# Substitutions in a nanobody modelled against protease inhibitor Inh

The target was protease inhibitor Inh from Comamonadaceae, possibly just one domain of it.

Target sequence: MIAKTRLTMLAACAILSVATSAVAQEQAWTGEQIKAAWVGKKVFGRSATGGLIDFHMRADGTATVATGNLVDSGTWRAIEAGYCATWKKIRAGEERCFKVVNRNGKVLVLNPDGAIGTEILNVVD

Starting nanobody, numbered sequentially along the chain: QVQLQESGGGLVQAGGSLRLSCAASGTPLSLRVIGWYRQAPGKEREFVAAIFPNGLIVYADSVKGRFTISRDNAKNTVYLQMNSLKPEDTAVYYCAVWDFRGRDEPTDIYWGQGTQVTVSS

Here is the predicted structure of the unmutated complex.
Amino acid sequence: MIAKTRLTMLAACAILSVATSAVAQEQAWTGEQIKAAWVGKKVFGRSATGGLIDFHMRADGTATVATGNLVDSGTWRAIEAGYCATWKKIRAGEERCFKVVNRNGKVLVLNPDGAIGTEILNVVD
Amino acid sequence: QVQLQESGGGLVQAGGSLRLSCAASGTPLSLRVIGWYRQAPGKEREFVAAIFPNGLIVYADSVKGRFTISRDNAKNTVYLQMNSLKPEDTAVYYCAVWDFRGRDEPTDIYWGQGTQVTVSS
Repeated sequence: MIAKTRLTMLAACAILSVATSAVAQEQAWTGEQIKAAWVGKKVFGRSATGGLIDFHMRADGTATVATGNLVDSGTWRAIEAGYCATWKKIRAGEERCFKVVNRNGKVLVLNPDGAIGTEILNVVD
Repeated sequence: QVQLQESGGGLVQAGGSLRLSCAASGTPLSLRVIGWYRQAPGKEREFVAAIFPNGLIVYADSVKGRFTISRDNAKNTVYLQMNSLKPEDTAVYYCAVWDFRGRDEPTDIYWGQGTQVTVSS
């Protein structure tokens, strides 16, 4: 089977489906993509335990999260392929880093072990 | 300043139906995420359903297909139609509104007082 084309798009390159890009293969969002999509907005998701969760990442590196059972605050930082967050209550302040991927038309936040931690449902200004 | 008042709870036999209402003041529901949570004795408060300003509706897996959330913006009221009720649905049901008025403001969640639903076997 051909390496699914390649495809493209593409001023200096010639693969088709190829290009792939983003597209047929699951790629983690960069920290810059996460900043562009989520900073300054309320991000709503469904947690692995089934609850509605919202979080707000601020440009100054602070963050809040609310789940109905818990409201928390902390800090966050972008990394090359994901982000890390540290909460005052959640995980007793232990920093945890996540990847963000597109999978089957959904945006998913993955735990460090690769399990789905949160499905993003909506982003509200 | 946001206030929420639930009504419509009560005692019902398994298989029956109830309709909960939540009237809001202090914020237009058309601009908010609003929903229902419930808390059974000895358990954590758990998510039931929510409706977003853009019309997106989300349900907990345990109620999908049996419960329906809806909103009447003119009355500033959200509803939860609960059909095919089970004893496991017994809980205090709370209306909740996410207030995120400023871009850089933390989200606050406002809660109603709750309404008891008891499903007998």

All structures and binding changes described here are computational predictions rather than experimental observations.

## Design 1: Asn54Tyr

Asn54Tyr, in the binder's CDR2, scored below the starting sequence, which remained the parent. Asn54 had hydrogen-bonded to the target's Asn122, and with tyrosine there the model could not place the binder reliably. The ring may have been too bulky for a spot that suited a short polar side chain.

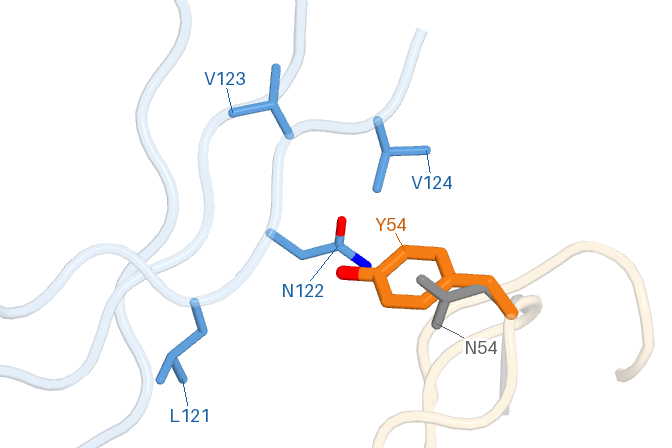
Asn54Tyr overlaid on the earlier pose near target Leu121, Asn122, Val123 and Val124, with the old side chain gray, the new one orange and target residues blue. The close-ups each come from a single predicted structure, whose polar contacts are dashed; a bond that most other predictions lack is treated as absent in the text.

## Design 2: Phe100Leu/Arg103His/Glu105Asp

The CDR3 substitutions Phe100Leu/Arg103His/Glu105Asp gave a predicted gain, and this design became the parent sequence. Leu100 kept phenylalanine's hydrophobic contacts with target Phe44 and Val124 but no longer reached Lys42. His103 lost the backbone hydrogen bond to target His56, and Asp105 only grazed target Arg58, whereas the backbone of Glu105 had bonded to Lys42. The binder's Tyr37 also lost its bond to the target's Leu52 backbone.

These mostly lost contacts did not explain the gain, and this design alone could not assign it to any one substitution.

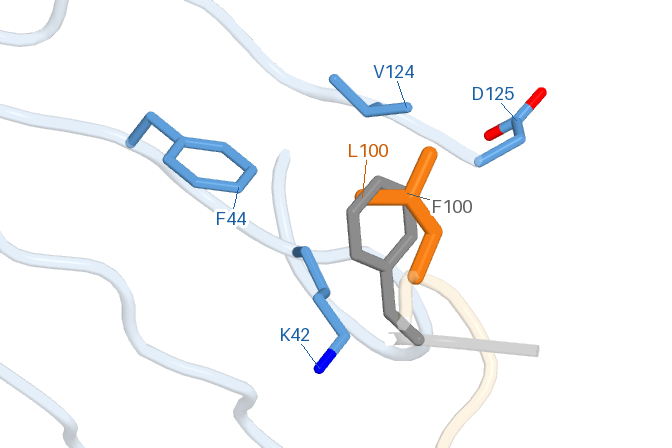
Phe100Leu beside target Lys42, Phe44, Val124 and Asp125.

## Design 3: Leu56Lys

Leu56Lys in CDR2 came out far behind the parent sequence in the prediction and was discarded. Leu56 had rested against the target's Leu121, while the lysine variant had no dependable binding position. Putting a charge against that hydrophobic side chain was probably unfavorable.

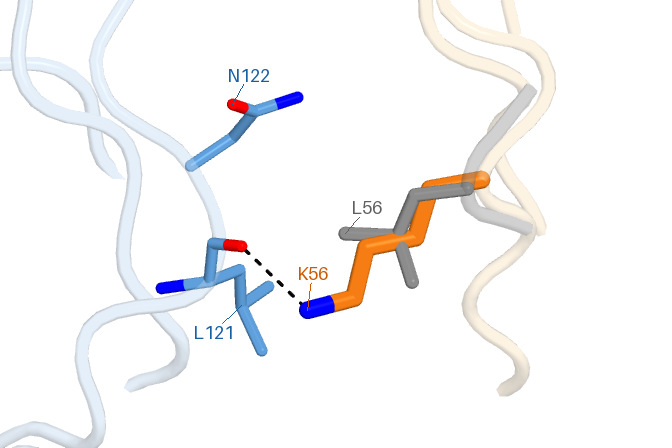
Leu56Lys next to target Leu121 and Asn122.

## Design 4: Ile57Thr

With Ile57Thr in CDR2, the prediction stayed about level, so the parent sequence was kept. Neither residue made lasting contact with the target, which probably explained the tolerance. The neighboring binder residue Leu56 lost contact with target Leu121 at no evident cost.

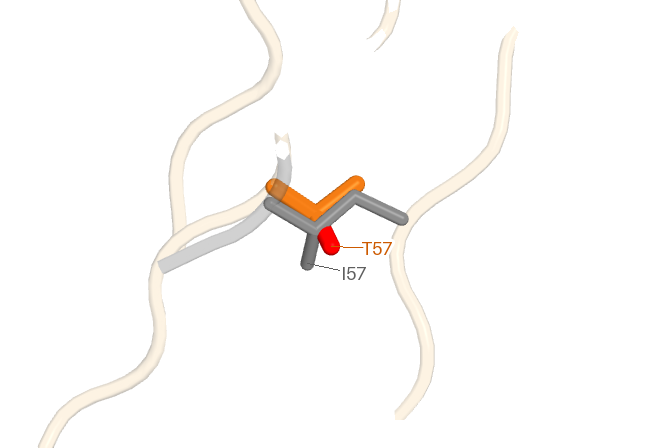
Ile57Thr, with no target residue close enough to draw.

## Design 5: Asp105Glu

Asp105Glu, restoring the original CDR3 residue, scored about level with the parent sequence and was not adopted. Glu105 made a backbone hydrogen bond to target Arg58, which aspartate had only brushed, and the binder's Leu56 gained contact with target Asn122. Either acid seemed acceptable, suggesting that this position had contributed little to the gain in design 2.

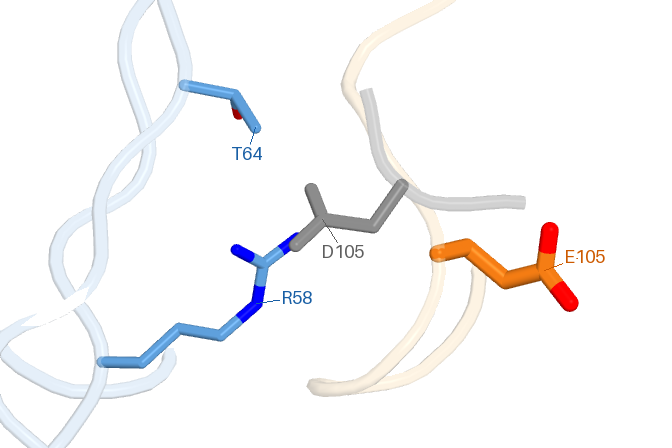
Asp105Glu near target Arg58 and Thr64.

## Design 6: Asp108Thr

Asp108Thr in CDR3 came out ahead in the prediction and was carried forward. Asp108 had only skimmed the target's Lys42, and threonine had no persistent contact at all. The new interactions lay earlier in the loop: the backbone of Asp104 hydrogen-bonded to target Lys42, and Asp105 both bonded to and leaned against target His56. Removing one charge from this acidic loop may have let it settle more favorably.

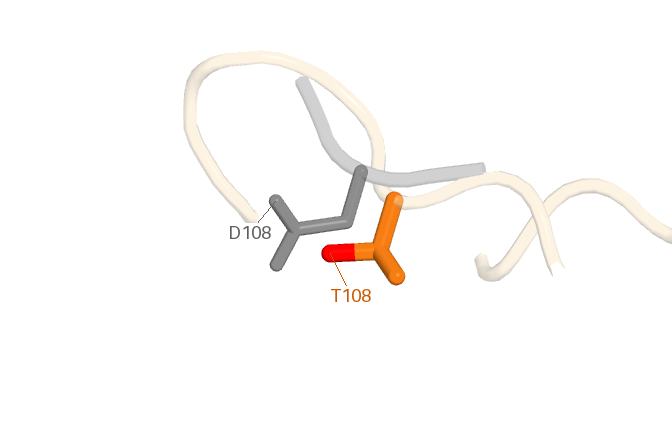
Asp108Thr, with no target residue within drawing range.

## Design 7: Val33Ile/Val58Asn/Thr107Trp

Val33Ile/Val58Asn/Thr107Trp, spanning all three CDRs, brought a large predicted loss and was rejected. In the parent sequence, Val33 lay against target Phe44, Val58 against target Leu121, and Thr107 hydrogen-bonded to target Lys42 and Asp54. The variant could not be positioned with confidence.

Isoleucine might have crowded Phe44, asparagine put a polar group on a hydrophobic contact, and tryptophan replaced a small hydroxyl side chain with a large ring. Any of these could have been responsible.

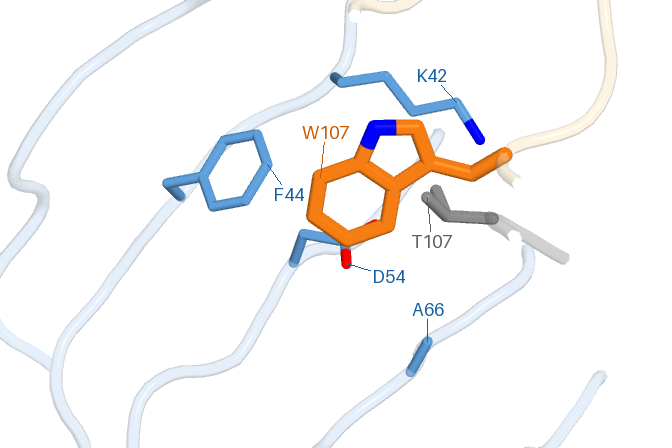
Thr107Trp superposed on the earlier pose, with target Lys42, Phe44, Asp54 and Ala66.

## Design 8: Leu56Lys

Leu56Lys, now on the background containing Thr108, scored below the parent sequence and was dropped. This time lysine kept leucine's contact with target Leu121 and added a hydrogen bond to its backbone. However, binder residues Asp104 and Asp105 lost their links to target Lys42 and His56. Both backgrounds thus favored leucine, and a new hydrogen bond did not by itself make a better design.

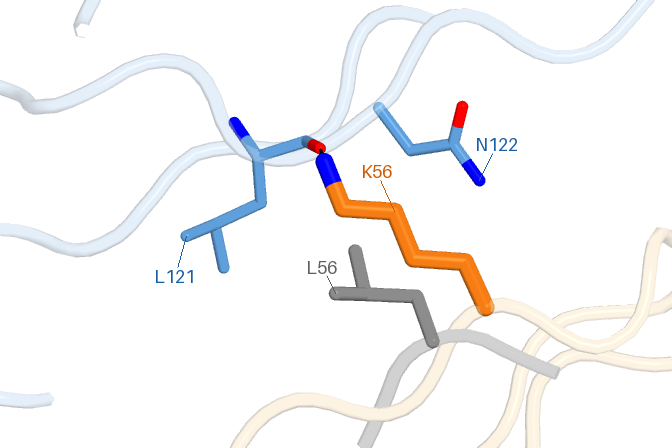
Leu56Lys alongside target Leu121 and Asn122.

## Design 9: Trp98Phe

A predicted loss followed Trp98Phe in CDR3, so tryptophan stayed. Both rings contacted the target's Phe44 and Leu52, so the partners alone did not account for the difference. The larger indole presumably covered this hydrophobic patch more fully.

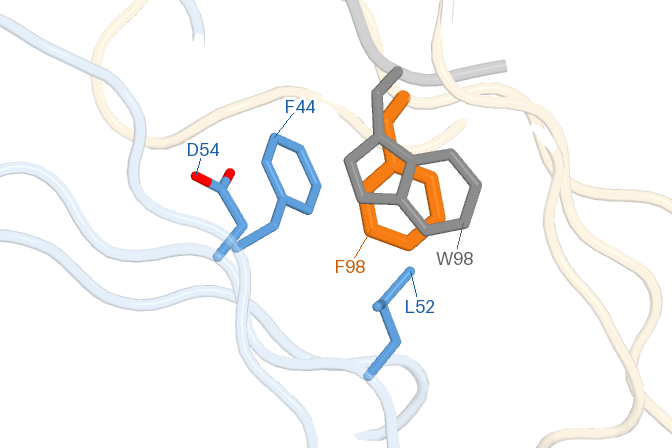
Trp98Phe with target Phe44, Leu52 and Asp54.

## Design 10: Phe52Tyr

Phe52Tyr in CDR2 scored far below the parent sequence and was not retained. The binder's Phe52 had sat against target Phe44 and Asn122, and adding a single hydroxyl left the model unsure of the binding arrangement. The ring tip may have had neither room nor a partner for a polar group.

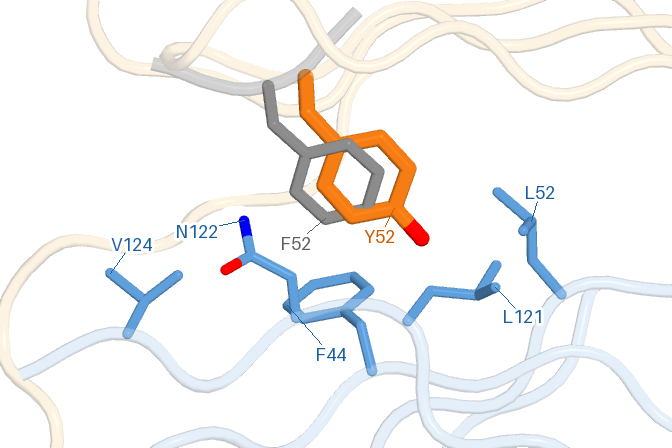
Phe52Tyr among target Phe44, Leu52, Leu121, Asn122 and Val124.

## Design 11: Thr107Glu

Thr107Glu in CDR3 came out behind in the prediction, leaving the parent sequence in place. Threonine had nestled against target Asp54 and hydrogen-bonded to both it and Lys42. Glutamate held neither partner, and the binder's Asp104 and Asp105 lost their contacts with target Lys42 and His56. A hydroxyl can donate and accept hydrogen bonds, whereas the longer carboxylate side chain was probably repelled by Asp54.

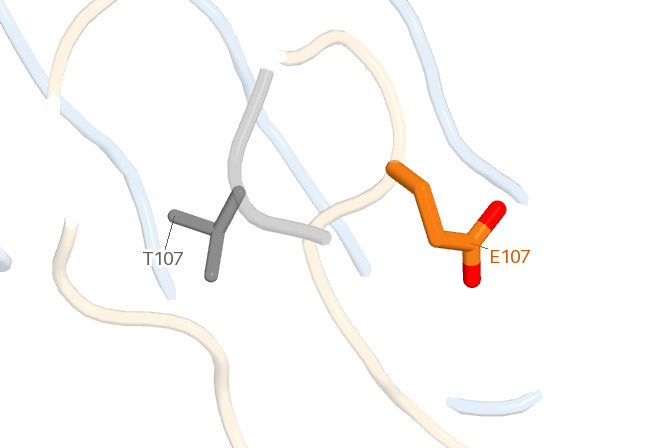
Thr107Glu with the old binder overlaid on the new pose and no target residue near enough to draw.

## Design 12: Tyr59Phe

Tyr59Phe, at the end of CDR2, produced no clear predicted change and was not kept. The backbone hydrogen bond from Tyr59 to target Arg46 gave way to a glancing contact. Neither that bond nor the tyrosine hydroxyl appeared essential.

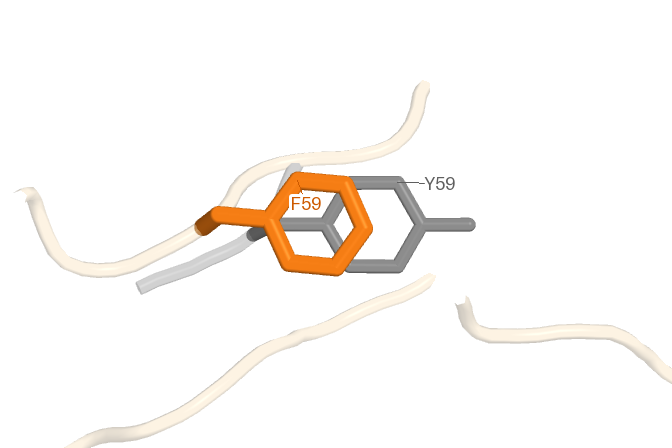
Tyr59Phe, with no target residue close enough to show.

## Design 13: Arg32Asn

Arg32Asn in CDR1 scored above the parent sequence and replaced it. Neither side chain engaged the target consistently, but the binder's Trp98 gained contacts with target Asp54, Ala66 and Thr67. The benefit was probably indirect, with the shorter, neutral residue allowing CDR3 to seat its tryptophan more closely.

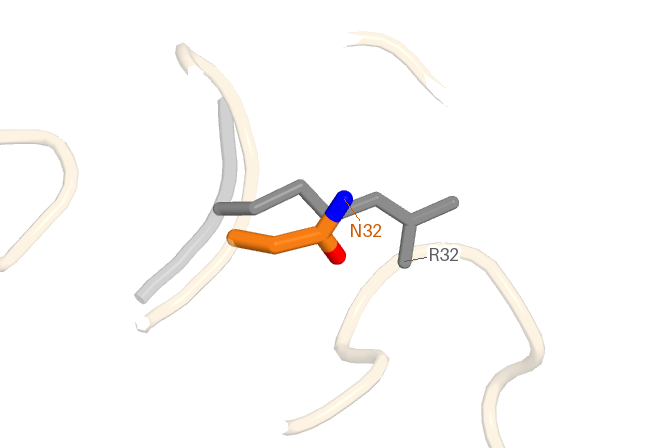
Arg32Asn, with no target residue in drawing range.

## Design 14: Leu100Phe

Reverting CDR3 with Leu100Phe gave a predicted loss, so leucine was retained. Both residues contacted target Phe44 and Val124, and the binder's Asp105 even gained a salt bridge to target Lys42, so the contacts offered no explanation. Leucine's smaller, more flexible side chain may simply have fitted better. This suggested that Phe100Leu had helped in design 2, although the background had since changed.

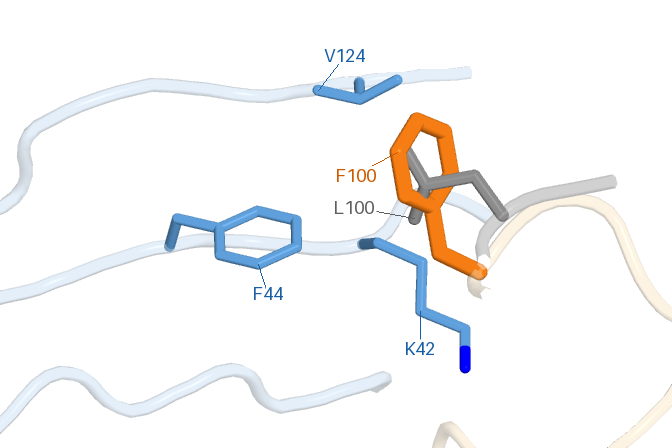
Leu100Phe near target Lys42, Phe44 and Val124.

## Design 15: Ile109Pro

Ile109Pro, late in CDR3, came out far behind in the prediction and was set aside. Isoleucine had lightly touched target Thr67 and Gly68, and proline brushed only Gly68. Elsewhere, the binder lost the Tyr37 contact with target Gly68, the Arg45 backbone bond to Asn69 and the Trp98 contact with Ala66.

New links from binder Phe52, Asn54 and Asp105 to target Leu121, Asn122 and Lys42, respectively, did not compensate. Proline's constrained backbone probably distorted the base of CDR3 and shifted the framework away from the target loop.

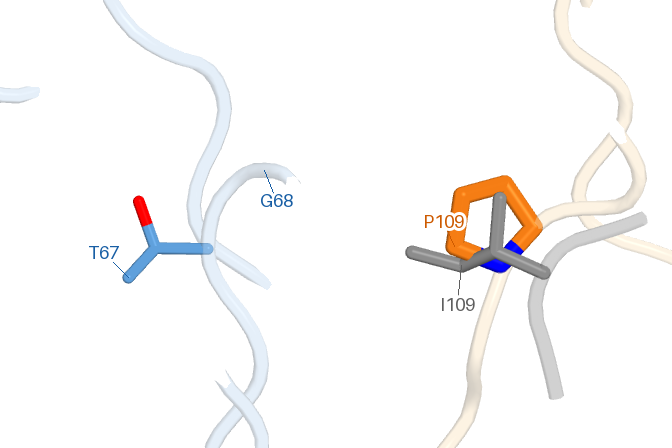
Ile109Pro beside target Thr67 and Gly68.

## Design 16: Ile34Thr

Ile34Thr in CDR1 finished roughly even with the parent sequence in the prediction and was not taken up. Neither residue held a contact with the target, consistent with the neutral result.

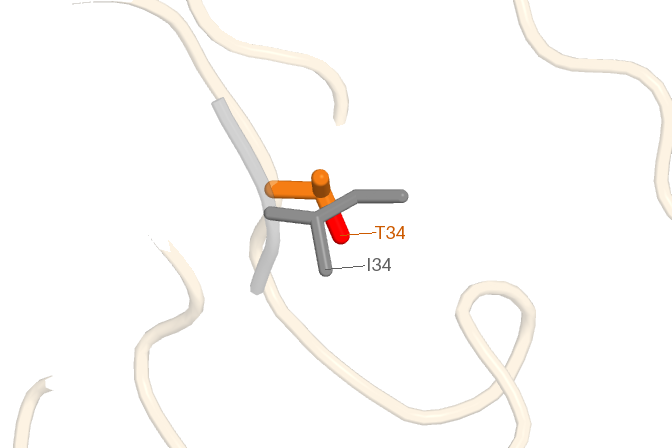
Ile34Thr, with no target residue near enough to be drawn.

## The final design and the target's preferences

Design 13 was the best overall, carrying Arg32Asn/Phe100Leu/Arg103His/Glu105Asp/Asp108Thr. It scored far above the starting nanobody, with a confidently predicted interface.

Final sequence: QVQLQESGGGLVQAGGSLRLSCAASGTPLSLNVIGWYRQAPGKEREFVAAIFPNGLIVYADSVKGRFTISRDNAKNTVYLQMNSLKPEDTAVYYCAVWDLRGHDDPTTIYWGQGTQVTVSS

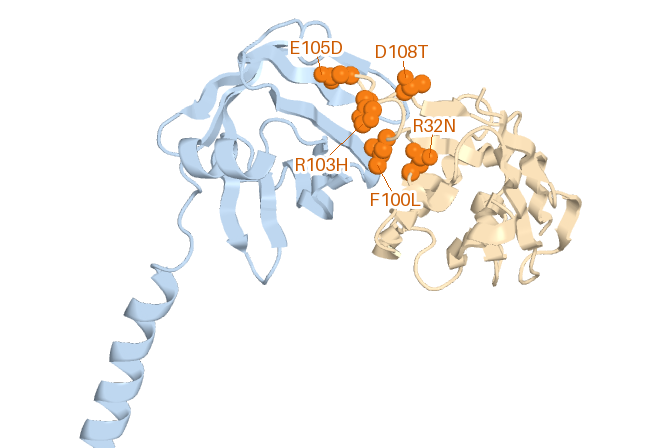
The whole final complex, with the target pale blue, the binder pale orange and side chains that differ from the start as orange spheres.

The predictions favored hydrophobic cover for the target's strands. Binder residues Val33, Phe52, Trp98 and Leu100 surrounded target Phe44, with a large indole preferred at 98, an unhydroxylated ring at 52 and leucine over phenylalanine at 100. The binder's Leu56 and Val58 covered target Leu121, and its Phe47 met target Leu52.

Polar contacts completed the modelled interface. The small hydroxyl side chain of binder Thr107 suited target Lys42 and Asp54, while binder Asp105 and Asp61 formed salt bridges with target Arg58 and Arg46, respectively. Framework residues Tyr37, Glu44, Arg45 and Trp111 held the target loop at Gly68 and Asn69. Just off the interface, small neutral residues were favored at binder positions 32 and 108, apparently through their effect on CDR3.

The predictions argued against tyrosine at binder positions 52 or 54, lysine at 56, a smaller ring at 98, glutamate at 107 and proline at 109.